User: Which surface of the glycine cleavage system H protein does this antibody Fv cover?

Target: MNFPTDLKYTKSDEWIRVKGSEAETGLTDYAQSHLSDIVYVELPEVGAEYQAGSPFGSIESVKAASDMNIPASGTITAVNEGLSDTPEVVNSDPYGQGWIIKFTLSDPKELAALMDAKAYEAYCNERG

Starting binder: VH: QITLKESGPTLVKPTQTLTLTCTVSGFEHGIENVHWIRQPPGKALEWLGVIERFKSNKYNAAFMSRLTITKDNSKNQVVLTMNNMDPVDTATYYCARILGYIKSFGYWGQGTLVTVSS VL: DIQMTQSPSSLSASVGDRVTITCKASQDIGKSLAWYQQKPGKAPKLLIYDATSRFTGVPDRFSGSGYGTDFTFTISSLQPEDIATYFCQQNYKYPYTFGQGTKLEIK

Computed backbone of the complex, before any changes:
């Protein structure tokens, strides 16, 4: 199970990568492994605004469907359109090509509430 | 299991507003991603519009000036409102949902025939 | 809008016959095509999605082929219960559009 140390993590199993005021989010390795094969990703529109913790889209696997929550407040700048054709990349490369949205942060202070890799790994281990 | 059922008037006079309700049951998450589709007697199906969950509503440009789709989460209902009805709008009206990964209409209501005449 | 043109508009065939229906899109839609069966007084029923894939519970005699603009729907051995209207639908972009249908009758 992989937990990159350059990311922050949510209790609902999203990761965020931050560079300046820009952010990128997807599902963690833990999330994709527990969902099994991803078959569908419901994406938002570019320009949509979200508050931290709000659902921005949904993910569907052969086992289940679940909402995806935005880790920090912001405005969508890009969506991974390729997931319409190849959603399985969320399973095979969750932290790279399996990214889901990019957005501009509206309140960077919110990042302080998110887990680092060590805290997130401990959280995953407690859930099994 | 997901079911959809259309309800509303079966007869509407010209110039009146049609209101149809799609009741969604058996679905544990929201009532969004419901499409409205109509079929004039003996003619092809016509897509009218969709209420989406994470995107703004989309409407067929041919109807959008008189068409509104709304929702009532408390009743699990999606509502079609179509103004200024004309006899050419006589059709069977369906609500339907797309199955995610197949991107095709796997769930259909039974349909309701709406006749527009004086 | 993307126009979907079906051929033929009607046909009559015997039980056991191979039936072929075509659908042409006015622009390239890749594999974004579905086929439906509709019996009188009933809602449409999905048969084929993504141009070639059978939906759950659909008998093996139903198949689809094609890519881009030219699509074919085939019933390999016609059965009495296959009396219906069949139509294609593109899901490439809004507004979604449907073929005018092919009415299939058993001789």
């Amino acid at each position: 199970m992989n937990f990159p140390t350059d990311l922050k993590y949510t209790k609902s199993d999203e990761w965020i990568r931050v560079k300046g005021s820009e952010a990128e989010t997807g599902l963690t390795d833990y999330a994709q492994s527990h969902l099994s094969d991803i078959v569908y990703v419901e994406l938002p529109e570019v320009g949509a605004e979200y508050q931290a913790g709000s659902p921005f889209g949904s993910i569907e696997s052969v086992k289940a469907a679940s909402d995806m929550n935005i880790p920090a407040s912001g405005t969508i700048t890009a969506v991974n359109e390729g997931l319409s054709d190849t959603p399985e990349v969320v399973n095979s490369d969750p932290y790279g090509q399996g990214w889901i949205i990019k957005f501009t942060l509206s309140d960077p202070k919110e990042l302080a509430a998110l887990m680092d890799a060590k805290a997130y790994e401990a959280y995953c281990n407690e859930r099994g | 299991q997901i079911t959809l059922k259309e309800s509303g008037p079966t007869l509407v006079k010209p110039t009146q507003t049609l209101t149809l309700t799609c009741t969604v049951s058996g679905f544990e998450h929201g009532i969004e991603n419901v499409h409205w589709i109509r079929q004039p007697p003996g003619k092809a199906l016509e897509w009218l519009g969709v209420i989406e969950r994470f995107k703004s509503n989309k409407y067929n440009a041919a109807f959008m000036s008189r068409l509104t789709i709304t929702k009532d989460n408390s009743k699990n209902q999606v509502v079609l409102t179509m103004n200024n009805m004309d006899p050419v709008d006589t059709a069977t009206y369906y609500c339907a949902r797309i199955l995610g990964y197949i991107k095709s209409f796997g769930y259909w209501g039974q349909g309701t025939l709406v006749t527009v005449s004086s | 809008d993307i126009q979907m043109t079906q051929s033929p508009s009607s046909l009559s065939a015997s039980v056991g016959d191979r039936v072929t229906i075509t659908c042409k899109a006015s622009q390239d839609i890749g594999k974004s095509l579905a086929w439906y069966q509709q019996k009188p007084g009933k809602a449409p029923k999905l048969l084929i999605y993504d141009a070639t894939s059978r939906f759950t519970g659909v008998p093996d005699r139903f198949s689809g082929s094609g890519y881009g603009t030219d699509f074919t729907f085939t019933i390999s051995s016609l059965q009495p219960e296959d009396i219906a209207t069949y139509f294609c639908q593109q899901n490439y972009k809004y507004p979604y559009t449907f073929g005018q249908g092919t009415k299939l009758e058993i001789k």

Expert: It covers a patch of strands and loops where target Val39, Pro44, Pro55, Phe56 and Gly57 offer packing surface among acidic Glu42, Glu45 and Asp67, and it reaches a helix at Ser84. All structures and outcomes here are computed, not measured. Numbering runs sequentially along each chain, without an antibody scheme.

User: Call the best design so far the parent sequence. Suppose the first step mutates heavy-chain Tyr101 to Pro. What happens to binding?

Expert: It is predicted to weaken greatly. Tyr101, in CDR-H3, rests against target Val39, whereas the variant has no reliable docked arrangement. Proline may remove useful packing or bend the loop unfavorably. Tyrosine stays.

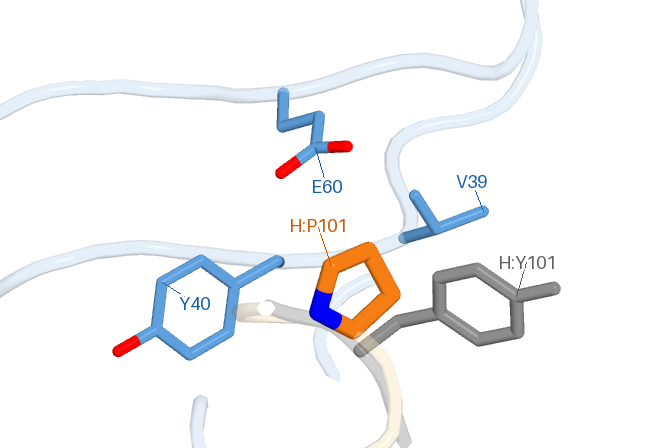
Heavy-chain Tyr101 to Pro, overlaid on the parent's pose, with the old side chain gray, the new one orange, and target Val39, Tyr40 and Glu60 blue. Only one of the repeated predictions is pictured each time, with dashes for its possible hydrogen bonds; only those that persist from model to model count as bonds in the text.

User: Say whether heavy-chain Asn33 to Lys with Arg53 to Lys hurts or helps.

Expert: The pair hurts predicted binding badly and is dropped. In the parent, Asn33 in CDR-H1 hydrogen-bonds to target Glu42, and Arg53 in CDR-H2 forms a salt bridge with target Asp67. The variant cannot be placed confidently. Lysine complements acids, so reach and geometry may matter beyond charge, though neither mutation is tested alone.

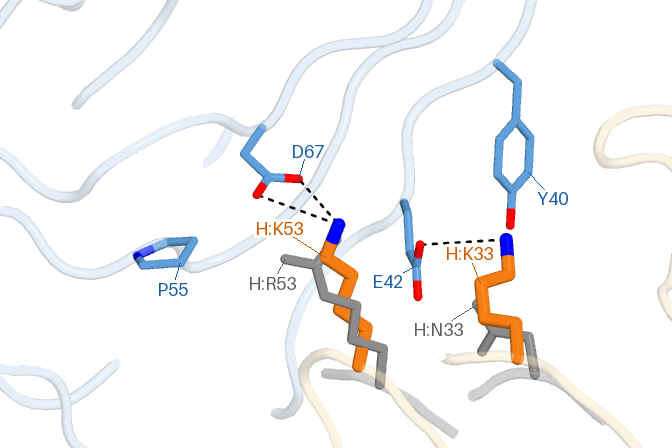
Heavy-chain Arg53 to Lys and Asn33 to Lys, with target Tyr40, Glu42, Pro55 and Asp67.

User: Might heavy-chain Tyr101 to Arg with light-chain Ser32 to Arg bind more poorly?

Expert: No, better binding is expected, and both enter the parent sequence. Heavy-chain Arg101 keeps the packing against target Val39. Light-chain position 32, in CDR-L1, goes from no lasting contact to a salt bridge with Asp85 on the target's helix. That added charge pair plausibly helps, but the credit cannot be divided.

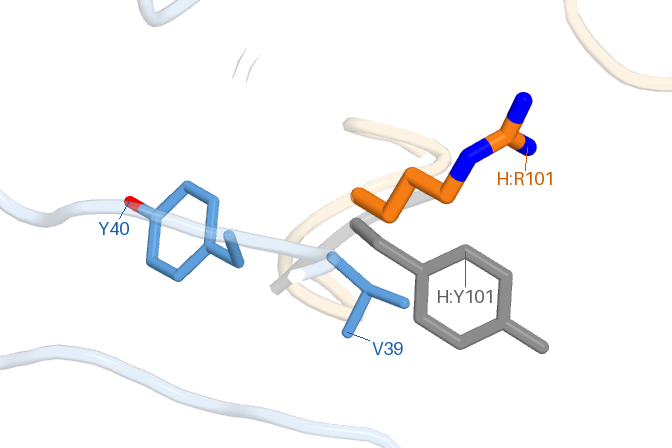
Heavy-chain Tyr101 to Arg, with target Val39 and Tyr40.

User: With heavy-chain Phe54 to Met, Lys55 to Arg and Lys103 to Leu, is binding tighter or looser than the parent's?

Expert: Much looser in the prediction, so none is kept. In CDR-H2, Phe54 nestles against target Glu42, Pro44, Pro55, Phe56 and Gly57, and Lys55 lies against target Pro44 and Glu45. Lys103 in CDR-H3 hydrogen-bonds to the backbone of target Ser84. With no dependable pose for the variant, it is unclear which change matters most.

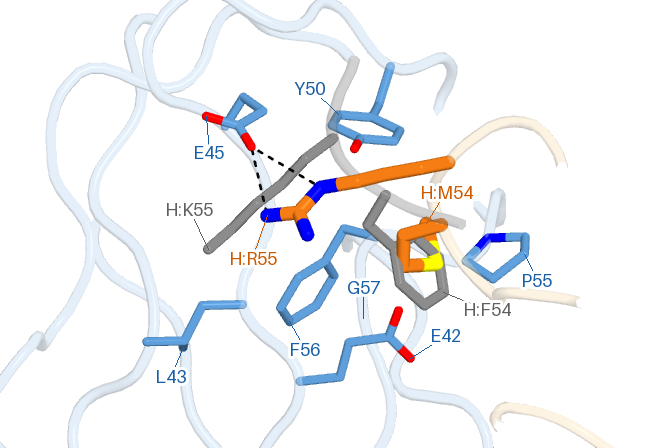
Heavy-chain Phe54 to Met and Lys55 to Arg, with target Glu42, Leu43, Glu45, Tyr50, Pro55, Phe56 and Gly57.

User: Does heavy-chain Phe54 to Ile alone strengthen binding?

Expert: No, modelled binding gets far weaker, and phenylalanine stays. Its broad packing gives way to an uncertain placement of the binder. Isoleucine is also hydrophobic, so shape is probably the issue: a flat ring can cover the target's prolines and glycine in a way that a shorter, branched chain cannot.

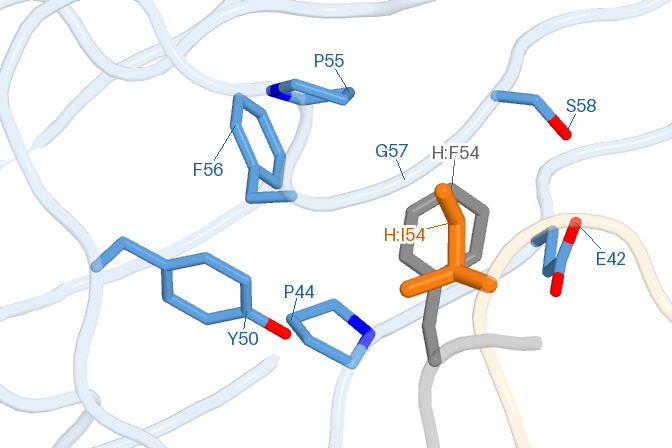
Heavy-chain Phe54 to Ile, with target Glu42, Pro44, Tyr50, Pro55, Phe56, Gly57 and Ser58.

User: Does heavy-chain Glu52 to Gln strengthen or weaken the complex?

Expert: It strengthens the predicted complex and is carried forward. Neither residue at this CDR-H2 position touches the target consistently, so contacts do not explain the gain. Removing a negative charge while keeping the size may ease repulsion from the acidic surface.

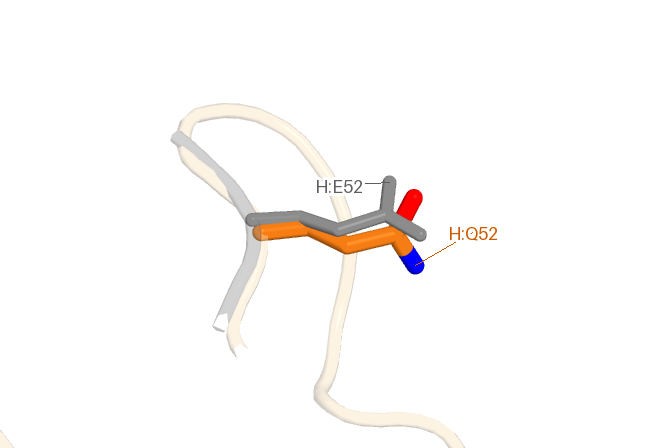
Heavy-chain Glu52 to Gln, with no target residue near enough to draw.

User: Suppose heavy-chain Phe54 to Leu and Arg101 to Asn come in together. What happens?

Expert: Computed binding falls sharply, and the parent sequence stands. No trustworthy pose emerges. Leucine lacks the ring that covers the patch around target Pro55, and asparagine may be too short to replace arginine against target Val39. Either or both could be responsible.

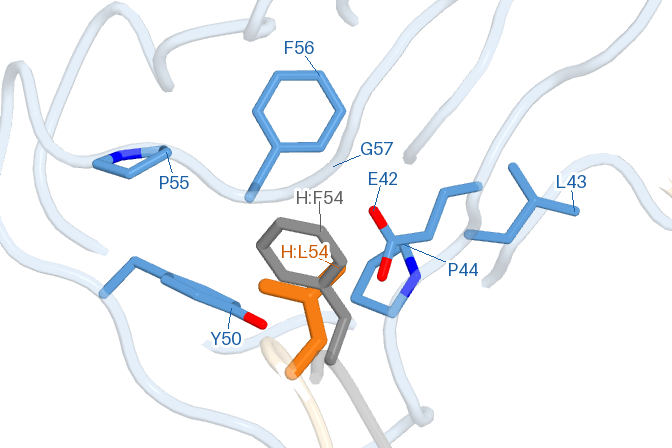
Heavy-chain Phe54 to Leu, with target Glu42, Leu43, Pro44, Tyr50, Pro55, Phe56 and Gly57.

User: Say whether combining heavy-chain Arg53 to Tyr, Phe54 to Leu and Gly100 to Leu hurts or helps.

Expert: It is predicted to hurt severely and is discarded. The step removes both the charge that pairs with target Asp67 and the Phe54 ring. It also adds bulk in CDR-H3, where Gly100 only grazes target Tyr40. The variant's position is unresolved, so these remain possible causes.

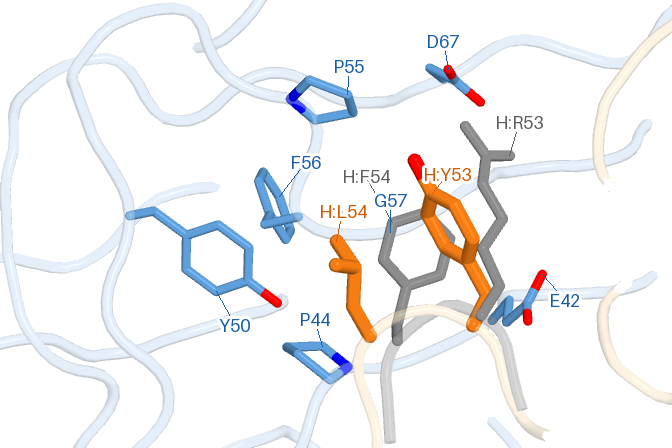
Heavy-chain Phe54 to Leu and Arg53 to Tyr, overlaid on the parent's pose, with target Glu42, Pro44, Tyr50, Pro55, Phe56, Gly57 and Asp67.

User: Might heavy-chain Ser56 to Tyr bind more poorly?

Expert: Yes, far poorer binding is expected, so serine stays. This CDR-H2 residue hydrogen-bonds to target Glu45 through both backbone and side chain, while the variant finds no convincing fit. Tyrosine carries its hydroxyl much farther out, probably too far for that close arrangement.

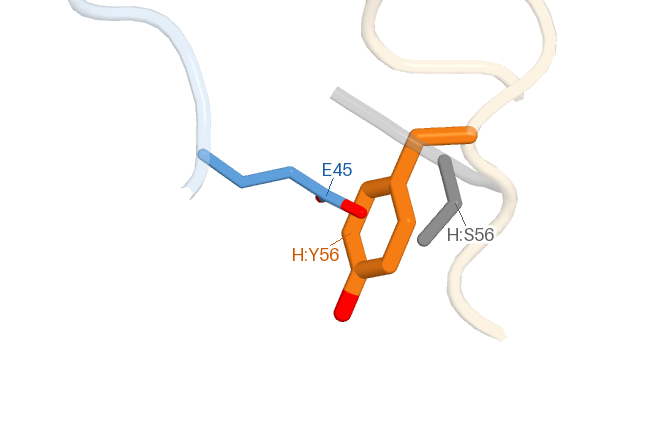
Heavy-chain Ser56 to Tyr, overlaid on the parent's pose, with target Glu45.

User: Does the light-chain Tyr92 to Lys variant bind more tightly or more loosely than the parent?

Expert: Neither; it is predicted to bind about as well and is not adopted. In this step, neither tyrosine nor lysine at this CDR-L3 position holds a contact with the target, which fits the lack of change.

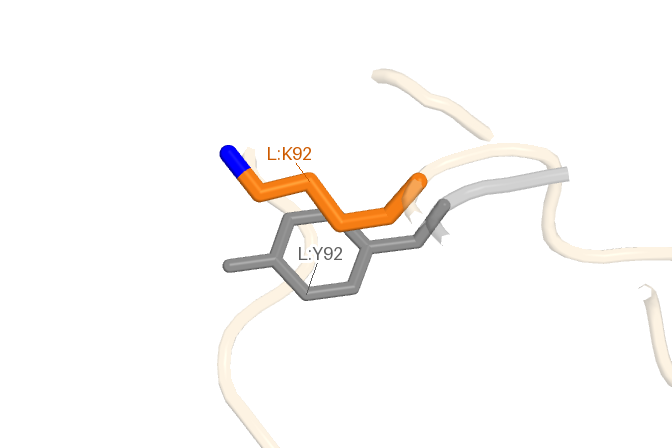
Light-chain Tyr92 to Lys, with no target residue near enough to draw.

User: Do heavy-chain Glu32 to Asn and Gly106 to Ala, plus light-chain Tyr92 to Lys and Tyr96 to Phe, strengthen binding?

Expert: Yes, predicted binding strengthens, and all four join the parent sequence. Light-chain Lys92 now forms a salt bridge with target Asp85, while the other three positions lack stable contacts before and after. Elsewhere, heavy-chain Arg101 gains packing against target Glu60, and heavy-chain Phe54 loses it against target Pro44. Since Lys92 alone changes little, the gain seems to need its companions, perhaps through altered loop shape or the removal of an acid from CDR-H1.

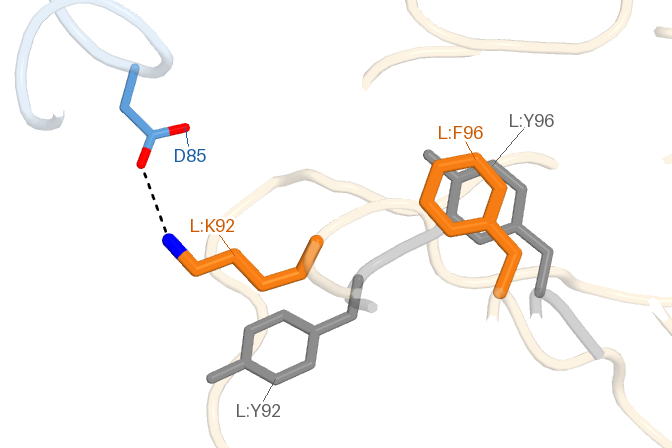
Light-chain Tyr92 to Lys and Tyr96 to Phe, with target Asp85.

User: Do heavy-chain Asn33 to Ser and Phe54 to Val, plus light-chain Lys31 to Leu and Arg32 to Lys, strengthen or weaken the complex?

Expert: They weaken the modelled complex greatly and are left behind. In the parent, heavy-chain Asn33 now just brushes target Glu42, and light-chain Lys31 skims target Asp85, with which light-chain Arg32 pairs. The variant has no settled pose. Losing the Phe54 ring is a reasonable suspect, given the isoleucine result, but the other mutations may contribute.

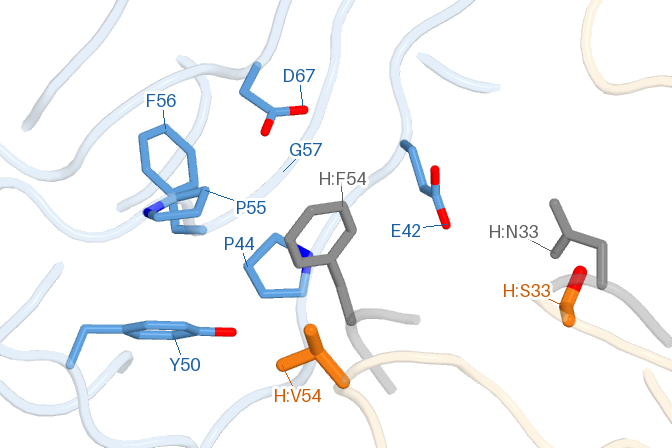
Heavy-chain Phe54 to Val and Asn33 to Ser, overlaid on the parent's pose, with target Glu42, Pro44, Tyr50, Pro55, Phe56, Gly57 and Asp67.

User: Suppose heavy-chain Ile31 to Val and Ile102 to Thr are introduced with light-chain Tyr94 to Phe. What happens?

Expert: Binding is expected to improve, and all three are kept. These positions, in CDR-H1, CDR-H3 and CDR-L3, make no persistent target contact in either version. Heavy-chain Phe54 regains target Pro44, while heavy-chain Arg101 leaves target Glu60. The loops may settle differently, but the contacts give no clear cause.

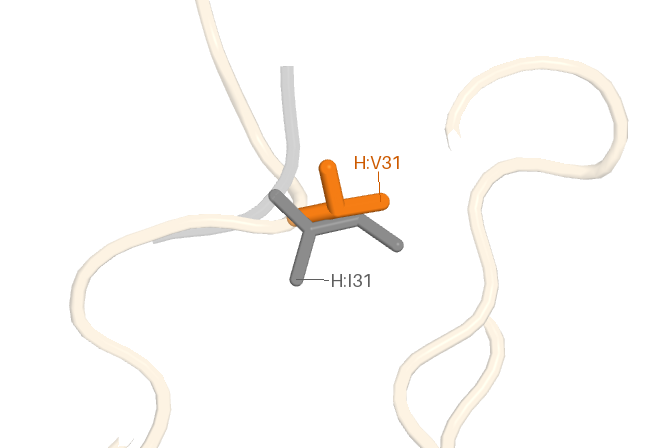
Heavy-chain Ile31 to Val, with no target residue near enough to draw.

User: Say whether heavy-chain Asn32 to Asp with light-chain Arg32 to Tyr hurts or helps.

Expert: Neither; predicted binding is about the same, and the parent sequence stays. Heavy-chain position 32 still has no regular partner on the target. Light-chain Tyr32 replaces the salt bridge to target Asp85 with a hydrogen bond, suggesting that a neutral donor can serve in this setting.

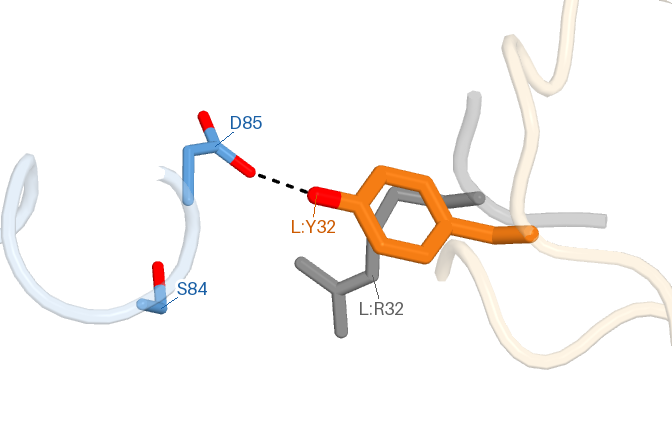
Light-chain Arg32 to Tyr, with target Ser84 and Asp85.

User: Which design is best overall?

Expert: This one, predicted to bind far better than the start, with a confidently modelled interface: VH: QITLKESGPTLVKPTQTLTLTCTVSGFEHGVNNVHWIRQPPGKALEWLGVIQRFKSNKYNAAFMSRLTITKDNSKNQVVLTMNNMDPVDTATYYCARILGRTKSFAYWGQGTLVTVSS VL: DIQMTQSPSSLSASVGDRVTITCKASQDIGKRLAWYQQKPGKAPKLLIYDATSRFTGVPDRFSGSGYGTDFTFTISSLQPEDIATYFCQQNKKFPFTFGQGTKLEIK

It carries heavy-chain Val31, Asn32, Gln52, Arg101, Thr102 and Ala106, and light-chain Arg32, Lys92, Phe94 and Phe96.

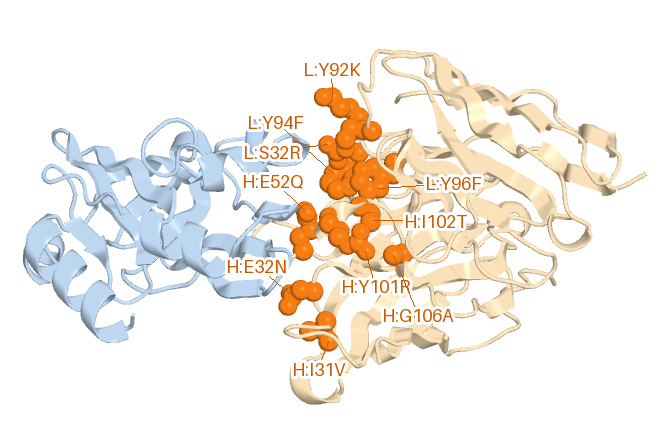
The whole final complex, with the target pale blue, the binder pale orange, and side chains that differ from the start as orange spheres.

User: What does this target want from a binder?

Expert: The predictions favor an interface built on heavy-chain CDR-H2. The best-supported preferences are aromatic Phe54 on the target's proline and glycine patch and small, polar Ser56 at target Glu45. Around them, heavy-chain Arg53 and Lys58 pair with target Asp67 and Glu45, heavy-chain Lys55 lies along target Pro44 and Glu45, and heavy-chain Asn33 hydrogen-bonds to target Glu42, though none is tested singly.

They also favor a long side chain at heavy-chain position 101 against target Val39, a cation or hydrogen-bond donor at light-chain position 32 that reaches target Asp85, and neutral glutamine over glutamate at heavy-chain position 52. In the heavy chain, they argue against aliphatic replacements for Phe54, a bulky ring at 56, proline at 101, and lysines at 33 and 53 together.